The starting design is a 74-residue helical minibinder, and it has no dependable predicted position on its target, a bacterial dUTP diphosphatase. All structures and binding outcomes here are computed, not measured.

Target sequence: MTQELSVQFQRLPSNPDLPLPARATPQAAGYDIRSAIEVVQNPGEIRLISTGLIMELPEGMECQVRPRSGLALKYGITLPNSPGTIDPDYRGEVKIIIQNLGSEQVTLIRGERVAQLVFSLLKAPKFRGERT

Starting design: QDEDEFFSKEELETLRKLFKNMSLDNARTLLAGLMSAFGLEGDDKVLELFRGAKSPEELLEKFIEFLEKYNILV

Computed backbone of the complex, before any changes:
């Protein structure tokens, strides 16, 4: 029997209802995560988007936060820290850092898919030697 | 047909308008984010495309050509 890896989510009060991150197809690499807030974002602004979710990764798994191409193509929205890494021991709310690189104000509504999560197994290299 | 292009006519107009009003540095940052969204960050051939462009418009055209060459859906 092959043991299945699982990722647990806890809902905060700000997100009792939005769909959990999901793939568009079974073969898609990314799971779309949704904003729990509405935000109006001016050109150049960097905002921290609450998702209302706490994610519990199994040991040895990492999660990267990557932009969604749809937001980038339509609005010029990117993740300035992309790809961001969520460590397996992080137990805070998943928050998405976004920046409006466009020239116009953008409104992101609550429930809009604002990033994708990509999961992979973690390799922890050992560092050797420092030269002095 | 024209409506069967990799980007719709509306999407291309939106992209051109977006890039027209963007600094080259911001355009590079936006396209780097798009490459990350497609899992293509770190490809040397892709990185060379970005370095060669001298304007946001040229950068966008090179990006569109790249997507068409590699048949990547957006």
């Amino acid at each position: 029997m092959t043991q299945e890896l699982s990722v647990q989510f806890q809902r905060l009060p700000s997100n009792p209802d939005l769909p959990l991150p999901a793939r568009a197809t079974p073969q898609a690499a990314g799971y779309d995560i949704r904003s729990a807030i509405e935000v109006v974002q001016n050109p150049g602004e960097i905002r921290l988007i609450s998702t209302g979710l706490i994610m519990e990764l199994p040991e040895g798994m990492e999660c990267q936060v990557r932009p969604r191409s749809g937001l980038a193509l339509k609005y010029g929205i990117t993740l300035p820290n992309s790809p961001g890494t969520i460590d397996p021991d992080y137990r805070g709310e998943v928050k998405i850092i976004i920046q409006n690189l466009g020239s116009e104000q953008v409104t992101l509504i609550r429930g809009e898919r604002v990033a994708q999560l990509v999961f992979s197994l973690l390799k922890a290299p050992k560092f050797r030697g420092e030269r002095t | 047909q024209d409506e069967d292009e990799f980007f719709s006519k509306e999407e291309l107009e939106t992209l051109r308008k977006l890039f027209k009003n963007m600094s080259l540095d911001n355009a590079r940052t936006l396209l780097a984010g798009l490459m990350s969204a497609f899992g293509l960050e770190g490809d040397d051939k892709v990185l060379e495309l970005f370095r060669g462009a001298k304007s946001p418009e040229e950068l966008l055209e090179k990006f569109i050509e790249f997507l068409e060459k590699y048949n990547i859906l957006v």

Each step alters the running best, and its substitutions are carried forward only where stated. Residues belong to the binder unless marked as the target's.

Should we expect L30V in helix 2 and E41D in a loop, where neither old residue has an established contact, to boost binding? No, expect a decline. Both side chains keep their character and shorten, but the binder still finds no settled position, so contacts cannot explain the loss.

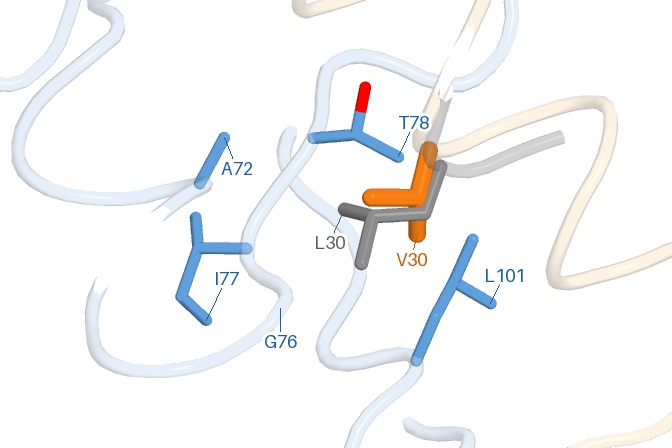
L30V near target Ala72, Gly76 and Leu101, with the old side chain gray, the new one orange and target residues blue. Dashes in these pictures mark polar contacts in a single prediction; only those that persist from model to model count as bonds in the text.

Up, down or flat: where does predicted binding go after G33L and L34A in helix 2 and E41A in a loop, all sites without known partners? Down. Bulk shifts along the helix and a negative charge disappears, but the placement stays too uncertain to say which matters.

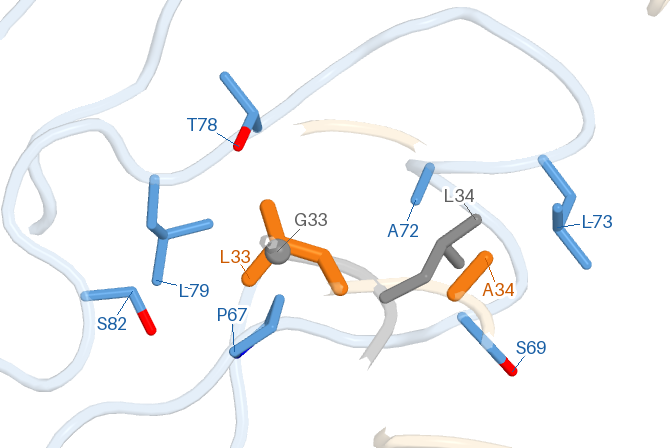
L34A and G33L beside target Pro67, Ser69, Ala72 and Leu73.

Is it true or false that F7K in a loop, L18A in helix 1 and G33S in helix 2, none with a defined contact, weaken predicted binding? True, it weakens. No reliable interface emerges, though giving up two large hydrophobic side chains may cost packing.

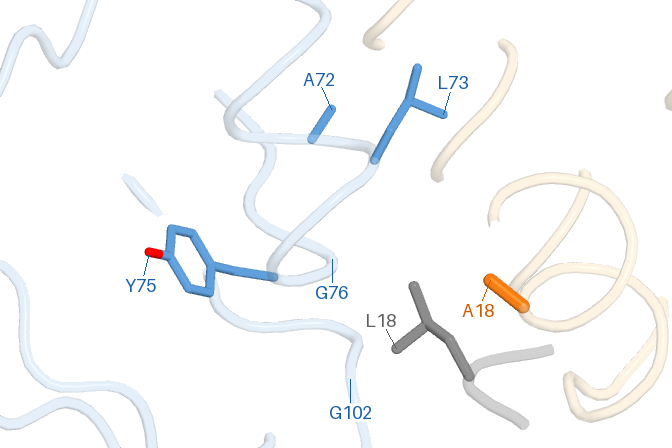
L18A near target Leu73, Tyr75 and Gly76.

Would T14E in helix 1, M22F in a loop and F38M in helix 2, again without established partners, change how the design binds? No, it is predicted to bind essentially no differently. Its position remains unresolved, and the starting design is still the running best.

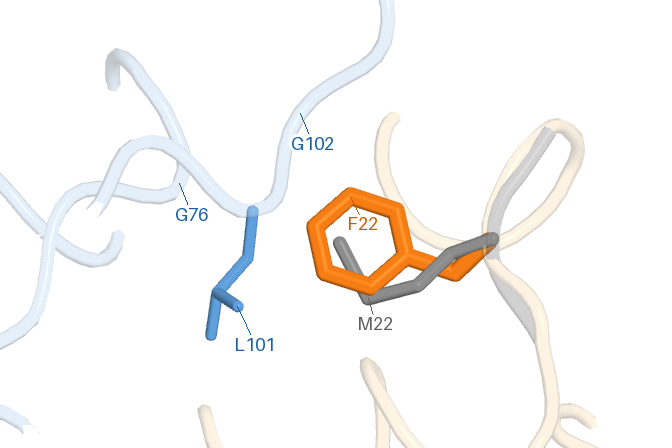
M22F beside target Gly76, Leu101 and Gly102.

How does predicted affinity respond to T29M and S36V, which replace two small polar residues of helix 2 that have no assigned contacts? It rises sharply, and both substitutions are kept. The binder now has a defined seat. Met29 rests against target Leu101, while Val36 nestles against target Arg66, Pro67, Ser82 and Pro83 and hydrogen-bonds through its backbone to that arginine. Nonpolar side chains are easier to bury than hydroxyl groups, so they probably help anchor the helix, though neither can take the credit alone.

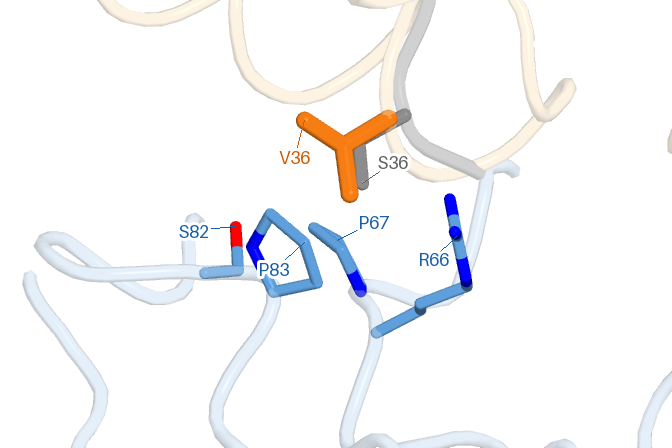
S36V among target Arg66, Pro67, Ser82 and Pro83.

Glu3 has no lasting contact, Phe7 leans from its loop onto target Leu73, and Thr14 grazes target Lys74. Should we expect E3N, F7I and T14N to boost binding? Yes, a boost is predicted, and all three join the running best. Asn3 stays free, Ile7 keeps the packing, and Asn14 hydrogen-bonds to the backbone of target Leu73 and Lys74. Elsewhere, Asp2 gains a salt bridge to target Arg113, and Asp4 gains one to target Arg68 while nearing the like-charged target Asp32. Phe63 leaves target Leu73. The new polar links plausibly outweigh these costs.

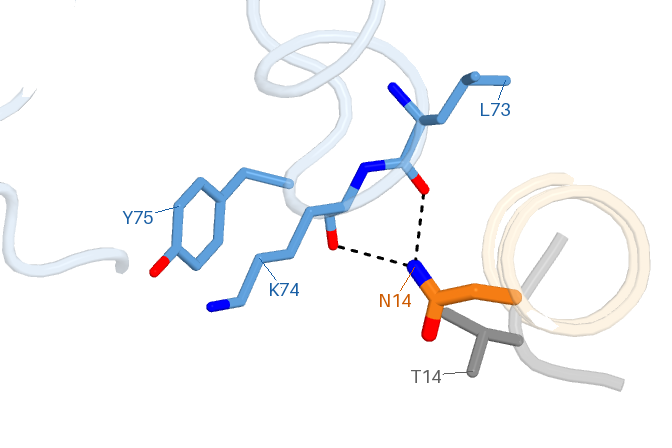
T14N beside target Leu73, Lys74 and Tyr75.

Glu5 skims target Gln27, Ala28 and Ala29, Leu15 in helix 1 meets target Leu73, and Leu30 lies against target Ala72, Gly76 and Leu101. Is predicted binding up, down or flat after E5R, L15I and L30N? Far down, and the binder no longer has a definite position. A polar amide at 30 probably suits that nonpolar patch poorly, although the charge reversal and the altered branching at 15 may contribute.

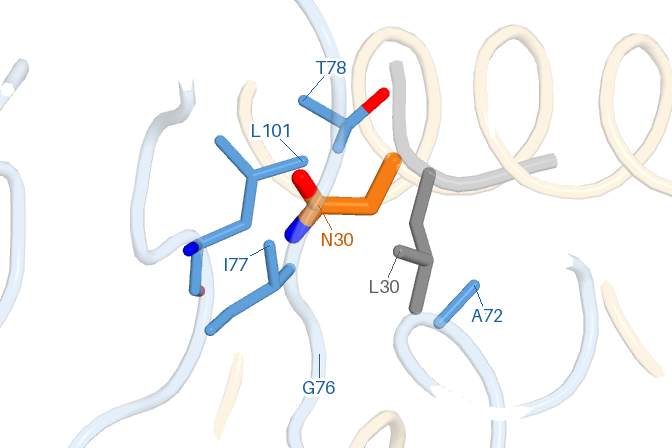
L30N, overlaid on the earlier design's pose, near target Ala72, Gly76 and Leu101.

Ile7 touches target Leu73, while Met29 and Leu30 both press on target Leu101. True or false: I7L, M29F and L30A make a weaker binder? True, it is predicted to be much weaker, with no reliable placement. Alanine may leave the space of Leu30 unfilled, and a rigid ring may fit less easily than flexible methionine.

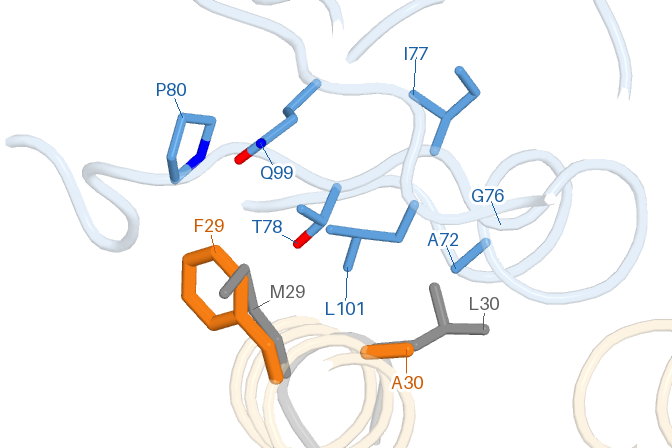
L30A and M29F near target Ala72, Gly76, Gln99 and Leu101.

Asp2 pairs with target Arg68 and Arg113, Asn21 in helix 1 brushes target Ser103, and Met22 rests on target Leu101. Would D2E, N21D and M22Q leave the design binding any differently from the running best? Yes, far more weakly by prediction. Glu2 keeps only the bridge to target Arg68, and Asp21 has no stable partner. Gln22 hydrogen-bonds to the backbone of target Leu101, but Asn26 loses its own bond and packing there, and Asp4 loses its salt bridge. The new hydrogen bond seems a poor trade for those interactions and the nonpolar cover of methionine.

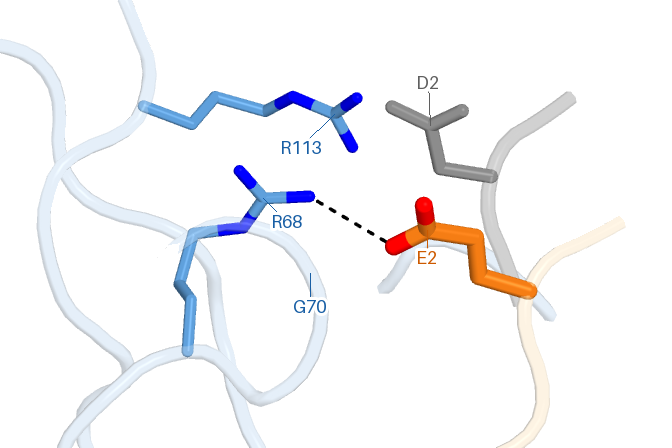
D2E with target Arg68, Gly70 and Arg113.

Asp4, in a loop, bridges to target Arg68 and hydrogen-bonds to target Ser69, while Leu34 sits against target Ser69, Ala72 and Leu73. What happens to predicted affinity with D4Q and L34F? It falls. Phe34 keeps the same neighbours, but Gln4 disengages, Asp2 loses its bridge to target Arg113, and Ala37 comes off target Ser69. Removing the charge at 4 probably costs more than it saves in repulsion from target Asp32, though the larger ring may also shift the helix.

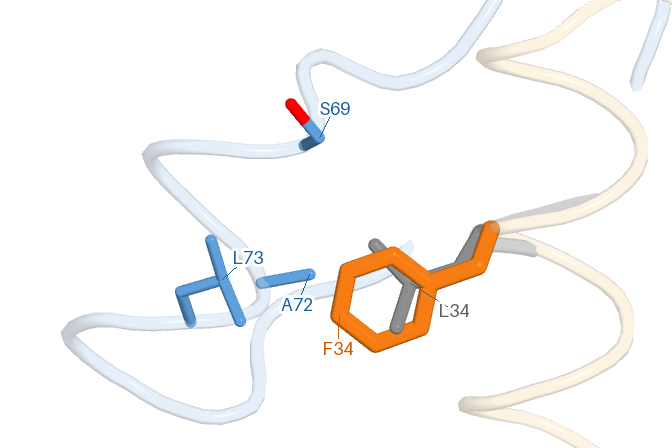
L34F beside target Ser69, Ala72 and Leu73.

Glu5 has only glancing contacts, Asn26 in helix 2 touches target Leu101 and bonds to its backbone, and Leu34 faces the target helix around Ala72. Should we expect E5K, N26S and L34P to boost binding? No, expect a steep decline. The binder's position becomes uncertain. Proline lacks the backbone NH that a helix relies on and probably distorts helix 2, while serine may be too short to stand in for Asn26.

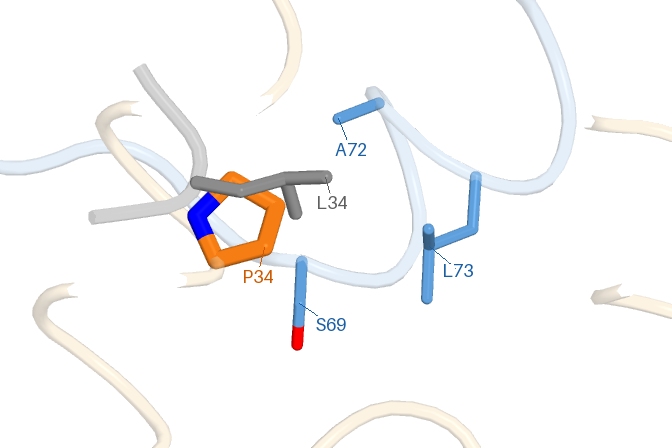
L34P near target Ser69, Ala72 and Leu73.

Leu18 meets target Tyr75 and Met22 meets target Leu101, while Ala37 fits against target Pro67 and Ser69, its backbone bonded to target Gln116. Up, down or flat: predicted binding after L18M, M22F and A37F? Down, by a wide margin. Met18 spreads over target Leu73 through Gly76, Phe22 adds target Gly102, and Phe37 lies against target Pro67, Arg68, Ser69 and Gln116. Yet the backbone bond at 37 goes, as do a hydrogen bond from Asp4 and the packing of Leu15 and Phe38. The extra bulk may prop the surfaces apart, so touching more residues need not mean fitting better.

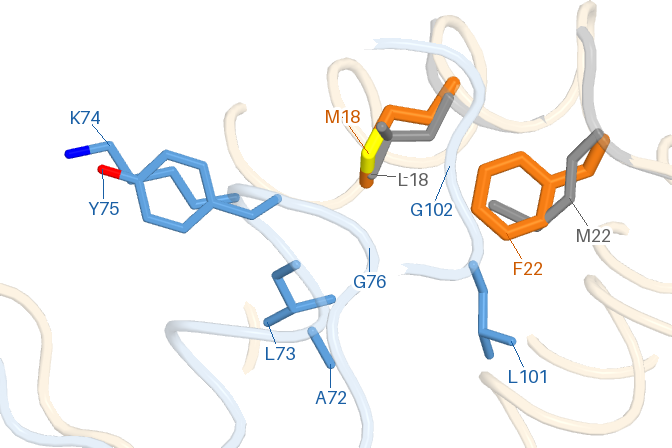
L18M and M22F near target Leu73, Tyr75, Leu101 and Gly102.

Glu11 in helix 1 lies along target Leu73, Leu30 covers the patch around target Gly76, and Glu41 forms a salt bridge with target Arg66. True or false: E11M, L30K and E41R weaken binding? True, predicted binding weakens greatly, and no trustworthy arrangement remains. Lysine would bring charge into a nonpolar contact, and arginine at 41 would face another positive charge; either could explain the result.

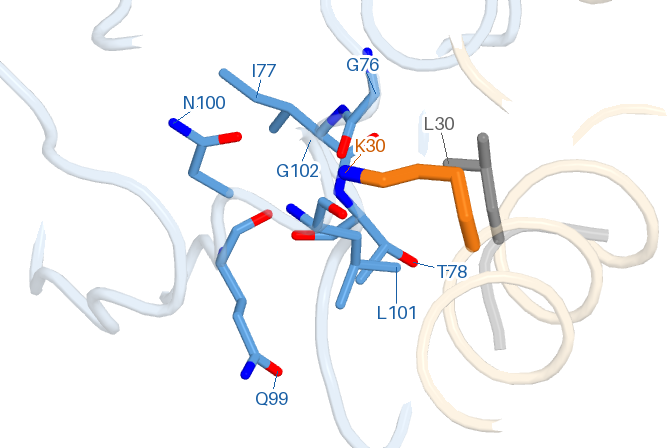
L30K, overlaid on the earlier design's pose, near target Gly76, Thr78 and Leu101.

Gln1 hydrogen-bonds to the backbone of target Ala24, Asn14 does so to target Leu73 and Lys74, and Leu34 contacts target Ser69, Ala72 and Leu73. Would Q1S, N14L and L34V make any difference to binding? No, essentially none is predicted, and they are not kept. Ser1 grazes target Lys74, Leu14 leans on it, and Val34 only just reaches target Ala72. Asp4 loses a hydrogen bond, while Glu5 gains packing and a bond to the backbone of target Ala28. The gains may offset the losses, and neither Asn14 nor Leu34 appears indispensable.

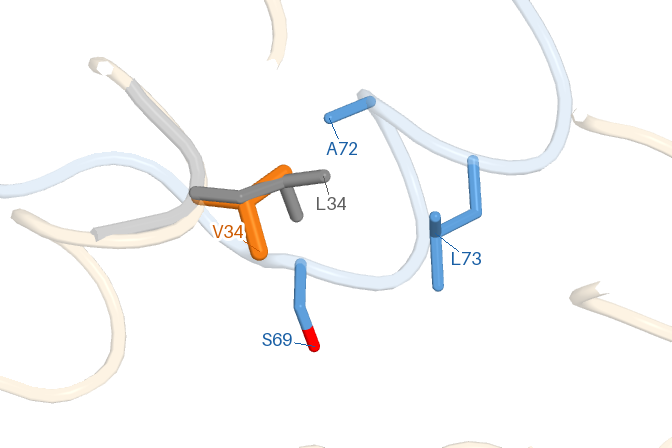
L34V beside target Ser69, Ala72 and Leu73.

Asp4 holds target Arg68 and Ser69, Asn14 bonds to the target backbone, and Ala37 sits close to target Pro67 and Ser69. How does predicted affinity change with D4S, N14T and A37F? It falls steeply. Ser4 lets go, and Thr14 touches target Lys74 without the hydrogen bonds. Phe37 again packs broadly but lacks the backbone bond to target Gln116, and Phe38 again leaves target Ser69. That repetition suggests there is little room at 37, although the ring is never tested alone.

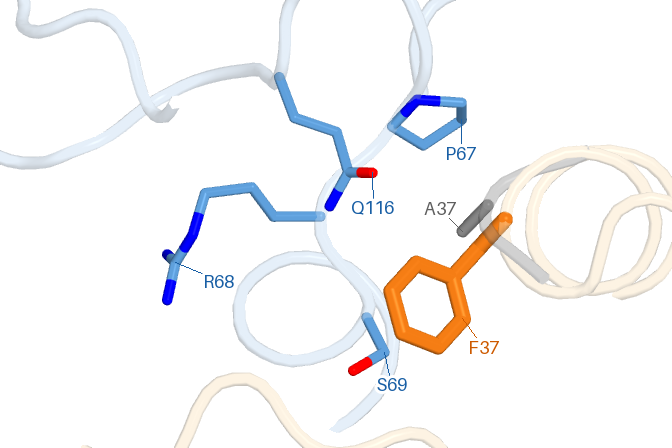
A37F among target Pro67, Arg68, Ser69 and Gln116.

Leu12, Leu31 and Ile64, in helices 1, 2 and 4, make no sustained contact with the target. Should we expect L12I, L31V and I64V to boost binding? Yes, a boost is predicted, and all three are carried forward. The new residues also stay off the target, so contacts do not explain the gain. Adjusted packing within the binder is one possibility.

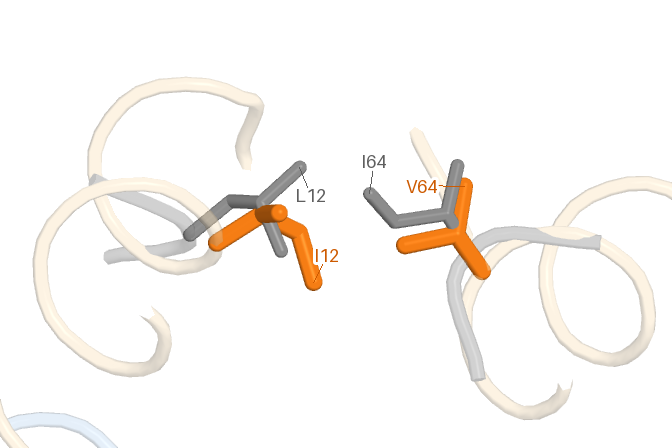
L12I and I64V, with no target residue near enough to be drawn.

Asn21 lightly touches target Ser103, while Met35 in helix 2 and Asp43 in a loop have no regular partner on the target. Is predicted binding up, down or flat after N21K, M35V and D43T? Flat, so the running best stands. Lys21 settles against target Ser103 and the other two remain uninvolved, which suggests that this peripheral contact adds little.

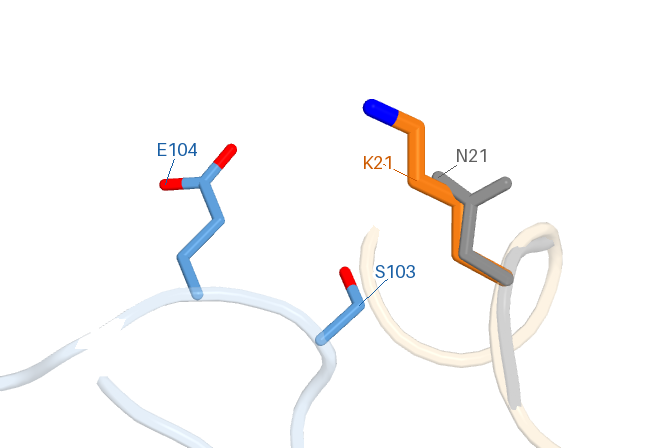
N21K beside target Ser103 and Glu104.

Leu15 rests on target Leu73, Asn26 bonds to the backbone of target Leu101, and Glu41 pairs with target Arg66. True or false: L15W, N26L and E41N make a weaker binder? True, the prediction is for much weaker binding, with no settled position. Tryptophan may crowd its site, the leucine side chain cannot hydrogen-bond, and neutral asparagine cannot form a salt bridge; their shares of the loss cannot be separated.

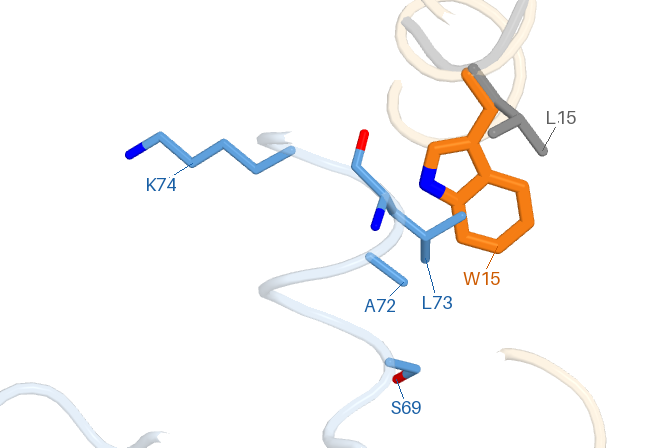
L15W, overlaid on the earlier design's pose, near target Ser69, Ala72, Leu73 and Lys74.

The best design overall carries T29M and S36V, then E3N, F7I and T14N, then L12I, L31V and I64V. It is predicted to bind far better than the start, through a confidently modelled interface.

Final design: QDNDEFISKEEIENLRKLFKNMSLDNARMLVAGLMVAFGLEGDDKVLELFRGAKSPEELLEKFVEFLEKYNILV

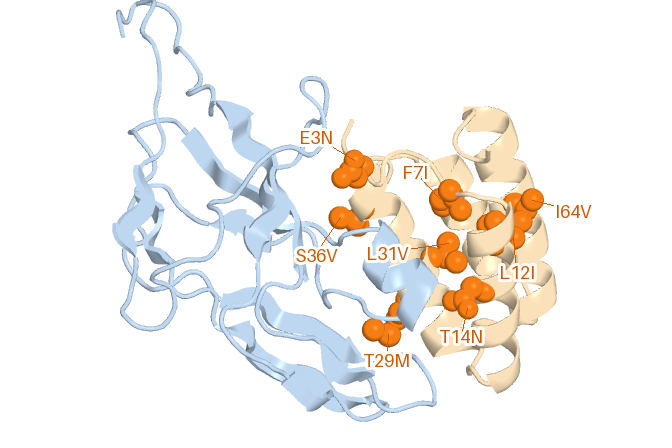
The whole final complex, with the target pale blue, the binder pale orange and side chains that differ from the start as orange spheres.

For this target, the predictions favor a largely nonpolar face on helix 2. Met29 and Leu30 cover target Leu101, helped by Met22 from the adjoining loop, and Val36 fits against target Pro67 and Pro83. A small residue at 37 appears to let the backbone reach target Gln116, with Phe38 alongside on target Ser69. Position 34 takes an aliphatic side chain, with valine tolerated in one combination. Ile7, Glu11 and Leu15 gather around target Leu73, and Leu18 extends the packing to target Tyr75.

Around this core, the predictions favor acidic residues at 4 and 41, opposite target Arg68 and Arg66, and amides that reach the target backbone at 26 and, less strictly, at 14. They disfavor designs with a shortened, polar or charged residue at 30, proline within helix 2, a large ring at 15 or 37, or the loss of either of those acids. Because every substitution comes with others, these preferences are inferences from combinations, and modest changes away from the interface can matter too.